# Side-chain replacements in a minibinder against an HPr protein

The starting design was a 68-residue minibinder whose three helices lay against a mostly helical patch of its target, the PTS HPr component (phosphorylation site) from Anaerostipes.

Target sequence: MCYALIKFNSMNDVYSFIDIINQFPGDYEIIDGHHVINAKSLLNILSMNLSNPLKLILDSEHADDILRAIQPFILHE

Starting binder sequence: NSSKYGFAEIEITPEGLEEAAEDIVDVLLEGDEEDEREAEAYLLRLSPDELEEIGRLIREFLAERRRQ

Folding the sequences together gives this model.
Amino acid sequence: MCYALIKFNSMNDVYSFIDIINQFPGDYEIIDGHHVINAKSLLNILSMNLSNPLKLILDSEHADDILRAIQPFILHE
Amino acid sequence: NSSKYGFAEIEITPEGLEEAAEDIVDVLLEGDEEDEREAEAYLLRLSPDELEEIGRLIREFLAERRRQ
């Protein structure tokens, strides 16, 4: 399982992420504790506690391209 | 087909954002795919500031609903 930790610091970050992730085929999930949501859904992202880092699941042949495109939102540890 | 929540009819005003947030919480708890698509369309019309405000309302109302 491939994942990245992401953090949104503003609604502009959320809009940019949605615009980017929707350009790739496939389905992607964000996990926040026990909640699993569709990463392409602005509705579901807004329902989450955005003050916390989120785990983005990237089980896709496009994972490397997605990771490069979403670098501004990735938490590096 | 028309939405049972009427998102297309909700104005983008402070009062409208509150109404939309309440309806969005209903969609999150009990809505189907069509309801979600219509809620998404409304959200995509919002400016970043409006999105910040409605997001706050959604999280507040959702938390209240889950306590009951």

At the center, binder Glu40 hydrogen-bonded to target Ser41 and to the backbone of target Leu42 and Leu43. The binder's first two helices gathered around target Leu43, while its third covered target Met11, Tyr15, Leu46 and Ser47. All structures and binding outcomes described here were computed rather than measured. Each mutant was built on, and compared with, the best design so far, called the baseline.

## Leu46Ile and Leu62Tyr

Binder Leu46, in a loop, hydrogen-bonded through its backbone to target Tyr15, and Leu62 in helix 3 grazed target Ser47. Relative to the baseline, the Leu46Ile/Leu62Tyr mutant was predicted to bind worse.

Ile46 kept the bond and Tyr62 rested against target Ser47, but binder Leu28, Leu44 and Pro48 lost contacts. Either replacement may have shifted the binder's seating.

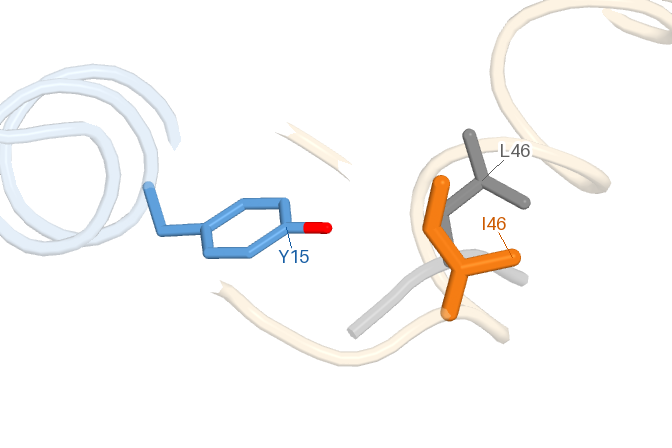
Leu46Ile beside target Tyr15, with the old side chain gray, the new one orange and target residues blue. Dashes in these pictures mark polar contacts in a single prediction; only those that persist from model to model count as bonds in the text.

## Ile24Val and Leu51Trp

Binder Ile24 in helix 1 touched target Leu43, while Leu51 in helix 3 nestled among target Met11, Tyr15, Leu42 and Leu46. When Ile24Val and Leu51Trp were introduced, the computed verdict for binding was impairment.

Val24 scarcely reached the target, Trp51 retained only target Met11 and Leu46, and binder Glu40 lost its bond to target Ser41. Valine may have been too short, or tryptophan too bulky.

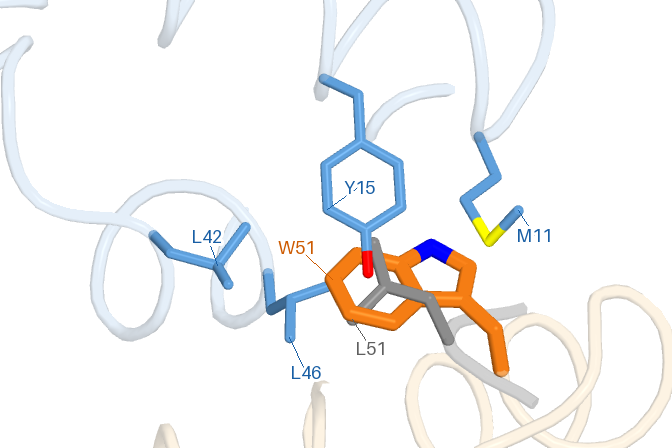
Leu51Trp with target Met11, Tyr15, Leu42 and Leu46.

## Leu28Val and Glu40Gly

Binder Leu28 in helix 1 lay against target Leu43 and Ser47, and Glu40 in helix 2 made the central hydrogen bonds. Following Leu28Val and Glu40Gly, the binder was expected to bind more weakly.

Val28 reached only target Leu43, and Gly40 made no lasting contact. Glycine offers no side-chain bonds and tends to destabilize helices, a plausible cause, although the replacements were not separated.

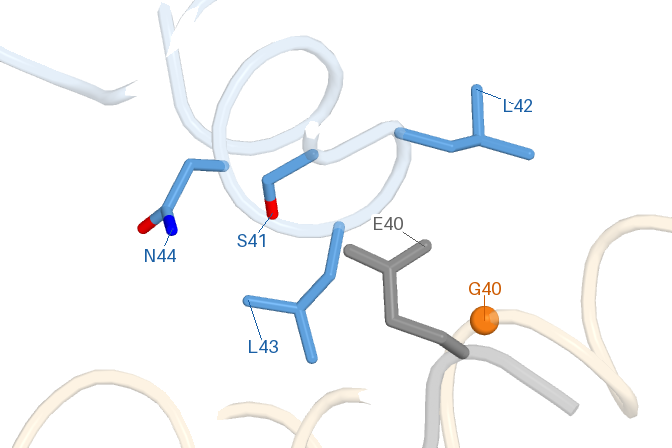
Glu40Gly with target Ser41, Leu42, Leu43 and Asn44.

## Pro48Leu

Binder Pro48, at the start of helix 3, touched target Asn12 and Tyr15. The modelled affinity of Pro48Leu came out about even with the baseline, which was retained.

Leu48 kept only target Asn12, and the binder's backbone bonds to target Tyr15 disappeared. The contacts did not explain why these losses cost so little.

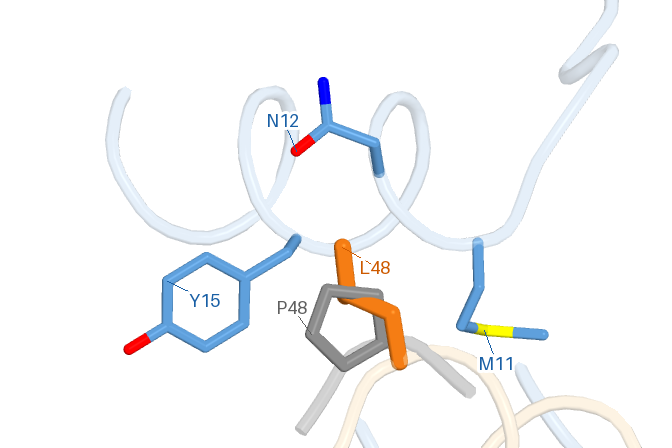
Pro48Leu with target Met11, Asn12 and Tyr15.

## Ser47Thr

Binder Ser47, in the loop before helix 3, brushed target Tyr15. For the binder carrying Ser47Thr, predicted association was on par with the baseline, and the replacement was not kept.

Thr47 had no persistent partner. Binder Glu40 lost its bond to target Ser41 and its packing against target Leu43, but its bonds to the target backbone remained and perhaps sufficed.

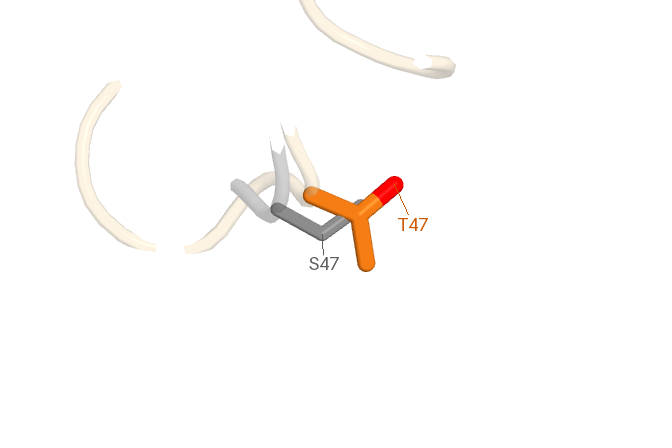
Ser47Thr, with no target residue near enough to draw.

## Ser47Leu

Ser47Leu exchanged the same binder serine, at the edge of target Tyr15, for a larger, nonpolar residue. Relative to the baseline, this mutant was predicted to bind about the same.

Leu47 found no stable contact, suggesting that this side chain contributed little to the interface.

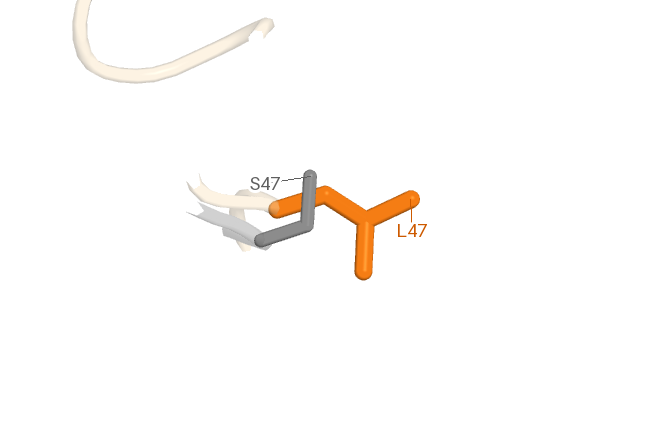
Ser47Leu, with no target residue within drawing range.

## Leu28Tyr

Binder Leu28 spanned target Leu43 and Ser47. When Leu28Tyr was introduced, the computed result was impaired binding.

Tyr28 kept those partners and added target Asn44, but binder Glu36 and Ala39 lost target Leu43, and binder Leu44 lost target Leu42. The larger ring may have levered helix 2 away, so that a local gain cost packing elsewhere.

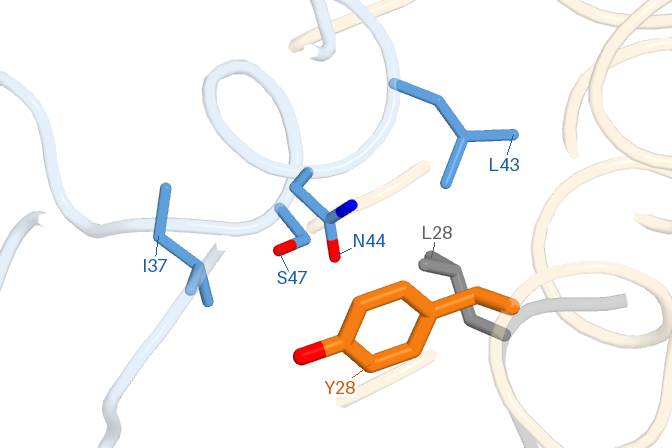
Leu28Tyr with target Ile37, Leu43, Asn44 and Ser47.

## Arg67Ala

Binder Arg67, near the end of helix 3, had no regular target partner. Following Arg67Ala, the binder was expected to bind about as strongly as before.

Ala67 also stayed clear of the target, so the lost charge probably mattered little. The starting design remained the baseline.

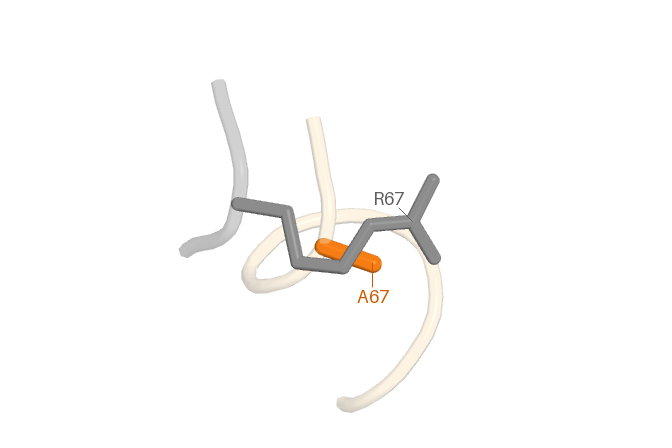
Arg67Ala, with no target residue close enough to show.

## Glu40Trp and Glu52Gln

Binder Glu40 engaged target Ser41 through Leu43, and Glu52 in helix 3 touched target Met11. The predicted affinity of the Glu40Trp/Glu52Gln mutant came out far behind the baseline.

The binder could not be placed reliably, leaving its contacts unknown. A bulky indole cannot accept hydrogen bonds as a carboxylate does, making Trp40 the likelier cause, though Gln52 was never tested alone.

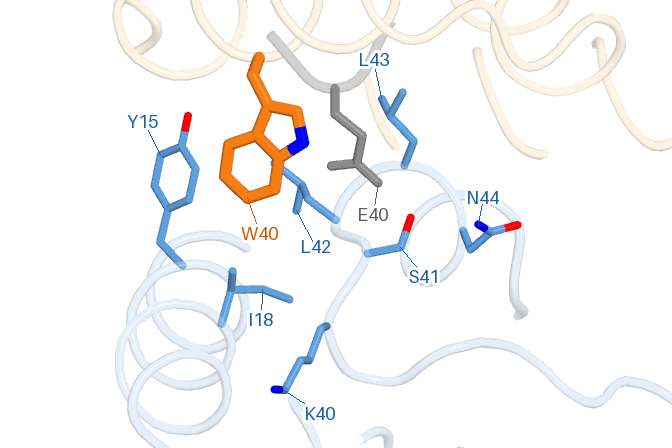
Glu40Trp with target residues including Tyr15, Ser41, Leu42 and Leu43.

## Glu34Gln and Ser47Thr

Binder Glu34 in helix 2 made no lasting contact, and binder Ser47 skimmed target Tyr15. With Glu34Gln and Ser47Thr, modelled association was on par with the baseline, which stayed unchanged.

Gln34 remained free and Thr47 only grazed target Tyr15, consistent with peripheral roles. Binder Glu40 lost the same contacts as with Ser47Thr alone.

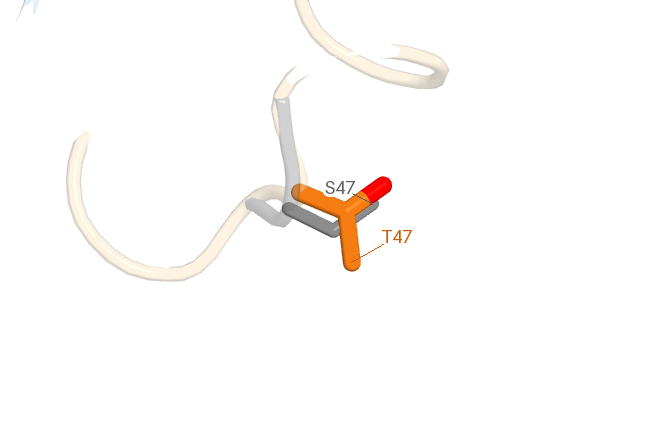
Ser47Thr in the double mutant, with no target residue near enough to draw.

## Leu28Glu and Arg59Glu

Binder Leu28 touched target Leu43 and Ser47; Arg59 in helix 3 touched that serine too and hydrogen-bonded to the backbone of target Leu46. Relative to the baseline, Leu28Glu with Arg59Glu was predicted to bind worse.

Glu28 kept its partners and added a hydrogen bond to target Ser47, but Glu59 disengaged. Glutamate cannot donate to a backbone carbonyl, and a charge beside target Leu43 may be costly, so either replacement could have been responsible.

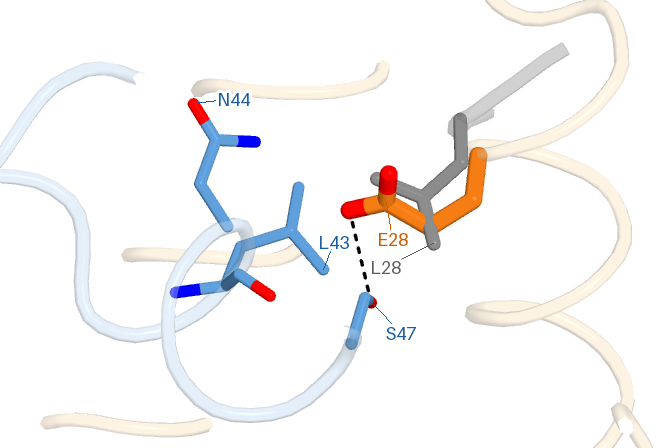
Leu28Glu with target Leu43, Asn44 and Ser47.

## Glu40Asp

Binder Glu40 bonded to target Ser41 and the backbone of target Leu42 and Leu43. When Glu40Asp shortened it by one methylene, the computed verdict for binding was a large improvement. This mutant became the baseline.

Asp40 preserved those hydrogen bonds. Although it and binder Ala39 no longer packed against target Leu43, binder Val27, Leu28 and Leu44 gained target Leu43, Asn44 and Tyr15, respectively. Target Leu42 and Leu43 begin a helix, where exposed backbone NH groups suit a carboxylate. The shorter acid probably capped this helix with less loss of flexibility and let its neighbors settle closer.

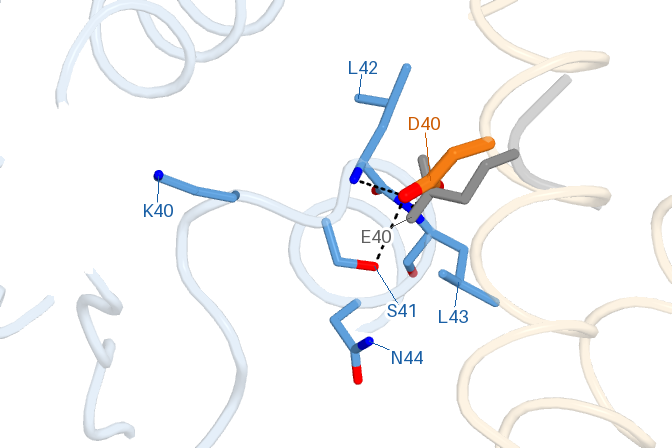
Glu40Asp with target Lys40, Ser41, Leu42, Leu43 and Asn44.

## Ile24Gly and Ser47Thr

Binder Ile24 leaned on target Leu43, and binder Ser47 brushed target Tyr15. Following Ile24Gly and Ser47Thr, the binder was expected to bind more strongly. Both replacements joined Asp40 in the baseline.

Gly24 hardly reached target Leu43, and Thr47 had no stable contact. Binder Glu36, however, left that leucine and hydrogen-bonded to target Asn38 and Asn44. Removing bulk at position 24 may have permitted this shift, since Ser47Thr had been neutral earlier, but neither replacement was isolated on this baseline.

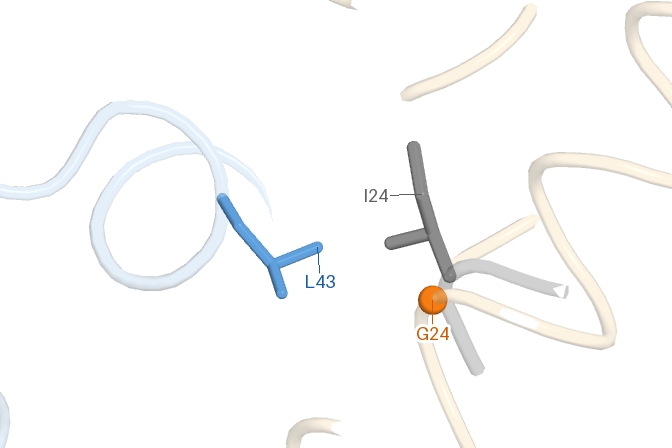
Ile24Gly beside target Leu43.

## Leu28His

Binder Leu28 now touched target Leu43, Asn44 and Ser47. The modelled affinity of Leu28His came out far behind the baseline.

No dependable bound arrangement emerged. A rigid, polar imidazole was presumably a poor substitute for leucine against this partly nonpolar surface.

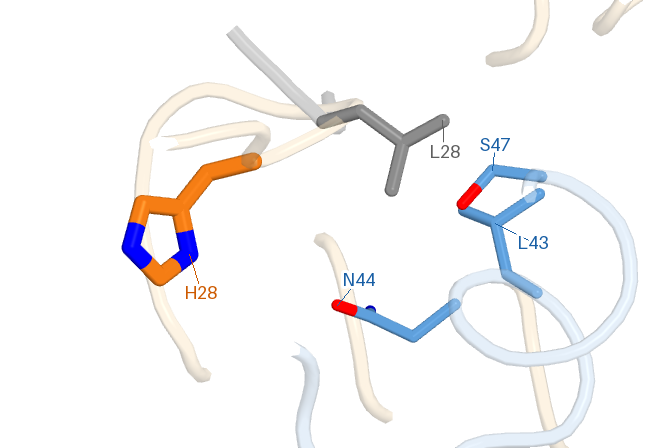
Leu28His with target Leu43, Asn44 and Ser47.

## Glu9Thr and Arg67Ala

Neither binder Glu9, in a loop, nor Arg67 held a target contact. For the binder carrying Glu9Thr and Arg67Ala, predicted association roughly matched the baseline, and neither was carried forward.

The new side chains were likewise unengaged, which probably explained the tolerance.

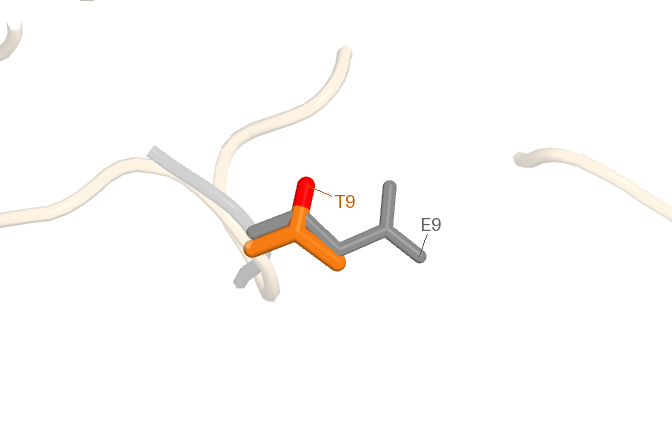
Glu9Thr, with no target residue close enough to show.

## Asp40Gln and Pro48Gln

Binder Asp40 bonded to target Ser41 and the adjoining helix backbone, while Pro48 rested on target Tyr15. Relative to the baseline, the Asp40Gln/Pro48Gln mutant was predicted to bind worse.

Gln40 bonded to the backbone of target Lys40 and Leu42, losing target Ser41 and Leu43, and binder Glu36 lost its asparagine bonds. Gln48 moved to target Met11 and Asn12, hydrogen-bonding to the latter. A longer, neutral amide probably made a poorer helix cap, though Gln48 may have contributed.

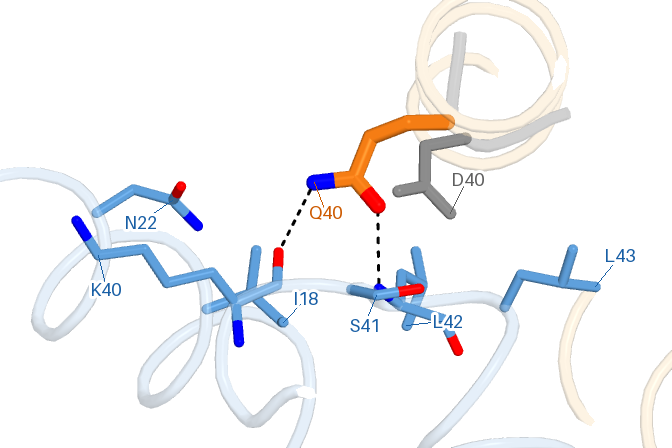
Asp40Gln with target residues including Lys40, Ser41, Leu42 and Leu43.

## Glu36Ile and Asp40Glu

Binder Glu36 bonded to target Asn38 and Asn44, one helical turn from where Asp40 engaged target Ser41 through Leu43. When Glu36Ile and Asp40Glu were introduced, the computed verdict for binding was impairment.

Glu40 kept the central bonds, but Ile36 merely grazed target Ser41 and Asn44. Both the lost asparagine bonds and the return to the longer acid could have contributed.

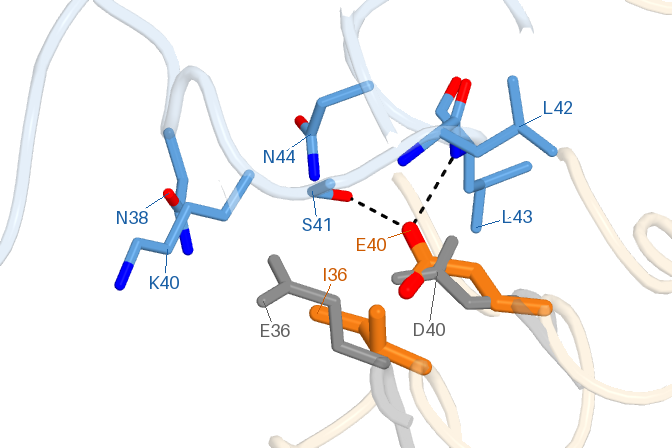
Asp40Glu and Glu36Ile with target Asn38 and Lys40 through Asn44.

## Ala39Leu and Arg59Gln

Binder Ala39 in helix 2 lightly touched target Leu43, while Arg59 bonded to the backbone of target Leu46 and lay against target Ser47. With Ala39Leu and Arg59Gln, modelled association was disfavored relative to the baseline.

Leu39 settled against target Leu43, and Gln59 bonded to the backbone of target Leu46, Ser47 and Met48. Binder Leu62 took over from Ile58 at target Ser47, and binder Arg66 lost its hydrogen bond to target His35. Helix 3 may have shifted unfavorably, but the contacts gave no clear explanation.

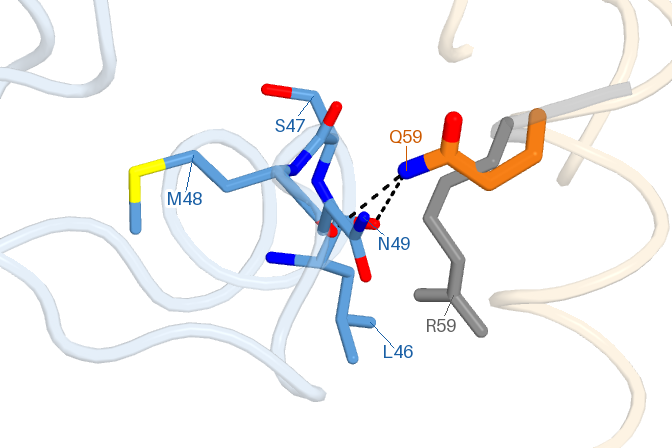
Arg59Gln with target Leu46, Ser47, Met48 and Asn49.

## The resulting design and what the target favors

The best design carried Ile24Gly, Glu40Asp and Ser47Thr, and was predicted to bind far better than the start.

Final binder sequence: NSSKYGFAEIEITPEGLEEAAEDGVDVLLEGDEEDEREADAYLLRLTPDELEEIGRLIREFLAERRRQ

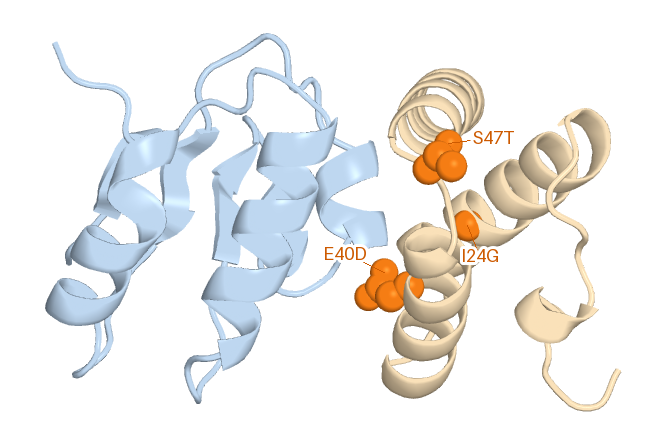
The final complex, with the target pale blue, the binder pale orange and side chains that differ from the start as orange spheres.

Above all, the predictions favored a short carboxylate at binder position 40, bonded to target Ser41 and the backbone of target Leu42 and Leu43. Aspartate far outperformed glutamate, and double mutants containing glycine, glutamine or tryptophan there all fell behind. At binder position 28 they favored leucine against target Leu43, Asn44 and Ser47, and disfavored the rings of tyrosine and especially histidine.

Paired replacements gave weaker support for binder Glu36 beside target Asn38 and Asn44, Leu51 against target Met11 and Tyr15, Arg59 at the backbone of target Leu46, and glycine at position 24 alongside Asp40. Binder positions 9, 34, 47 and 67 tolerated the replacements tried. Overall, the predictions favored preserving the acidic helix cap and the aliphatic packing around it, and avoiding bulk that adds a local contact at its neighbors' expense.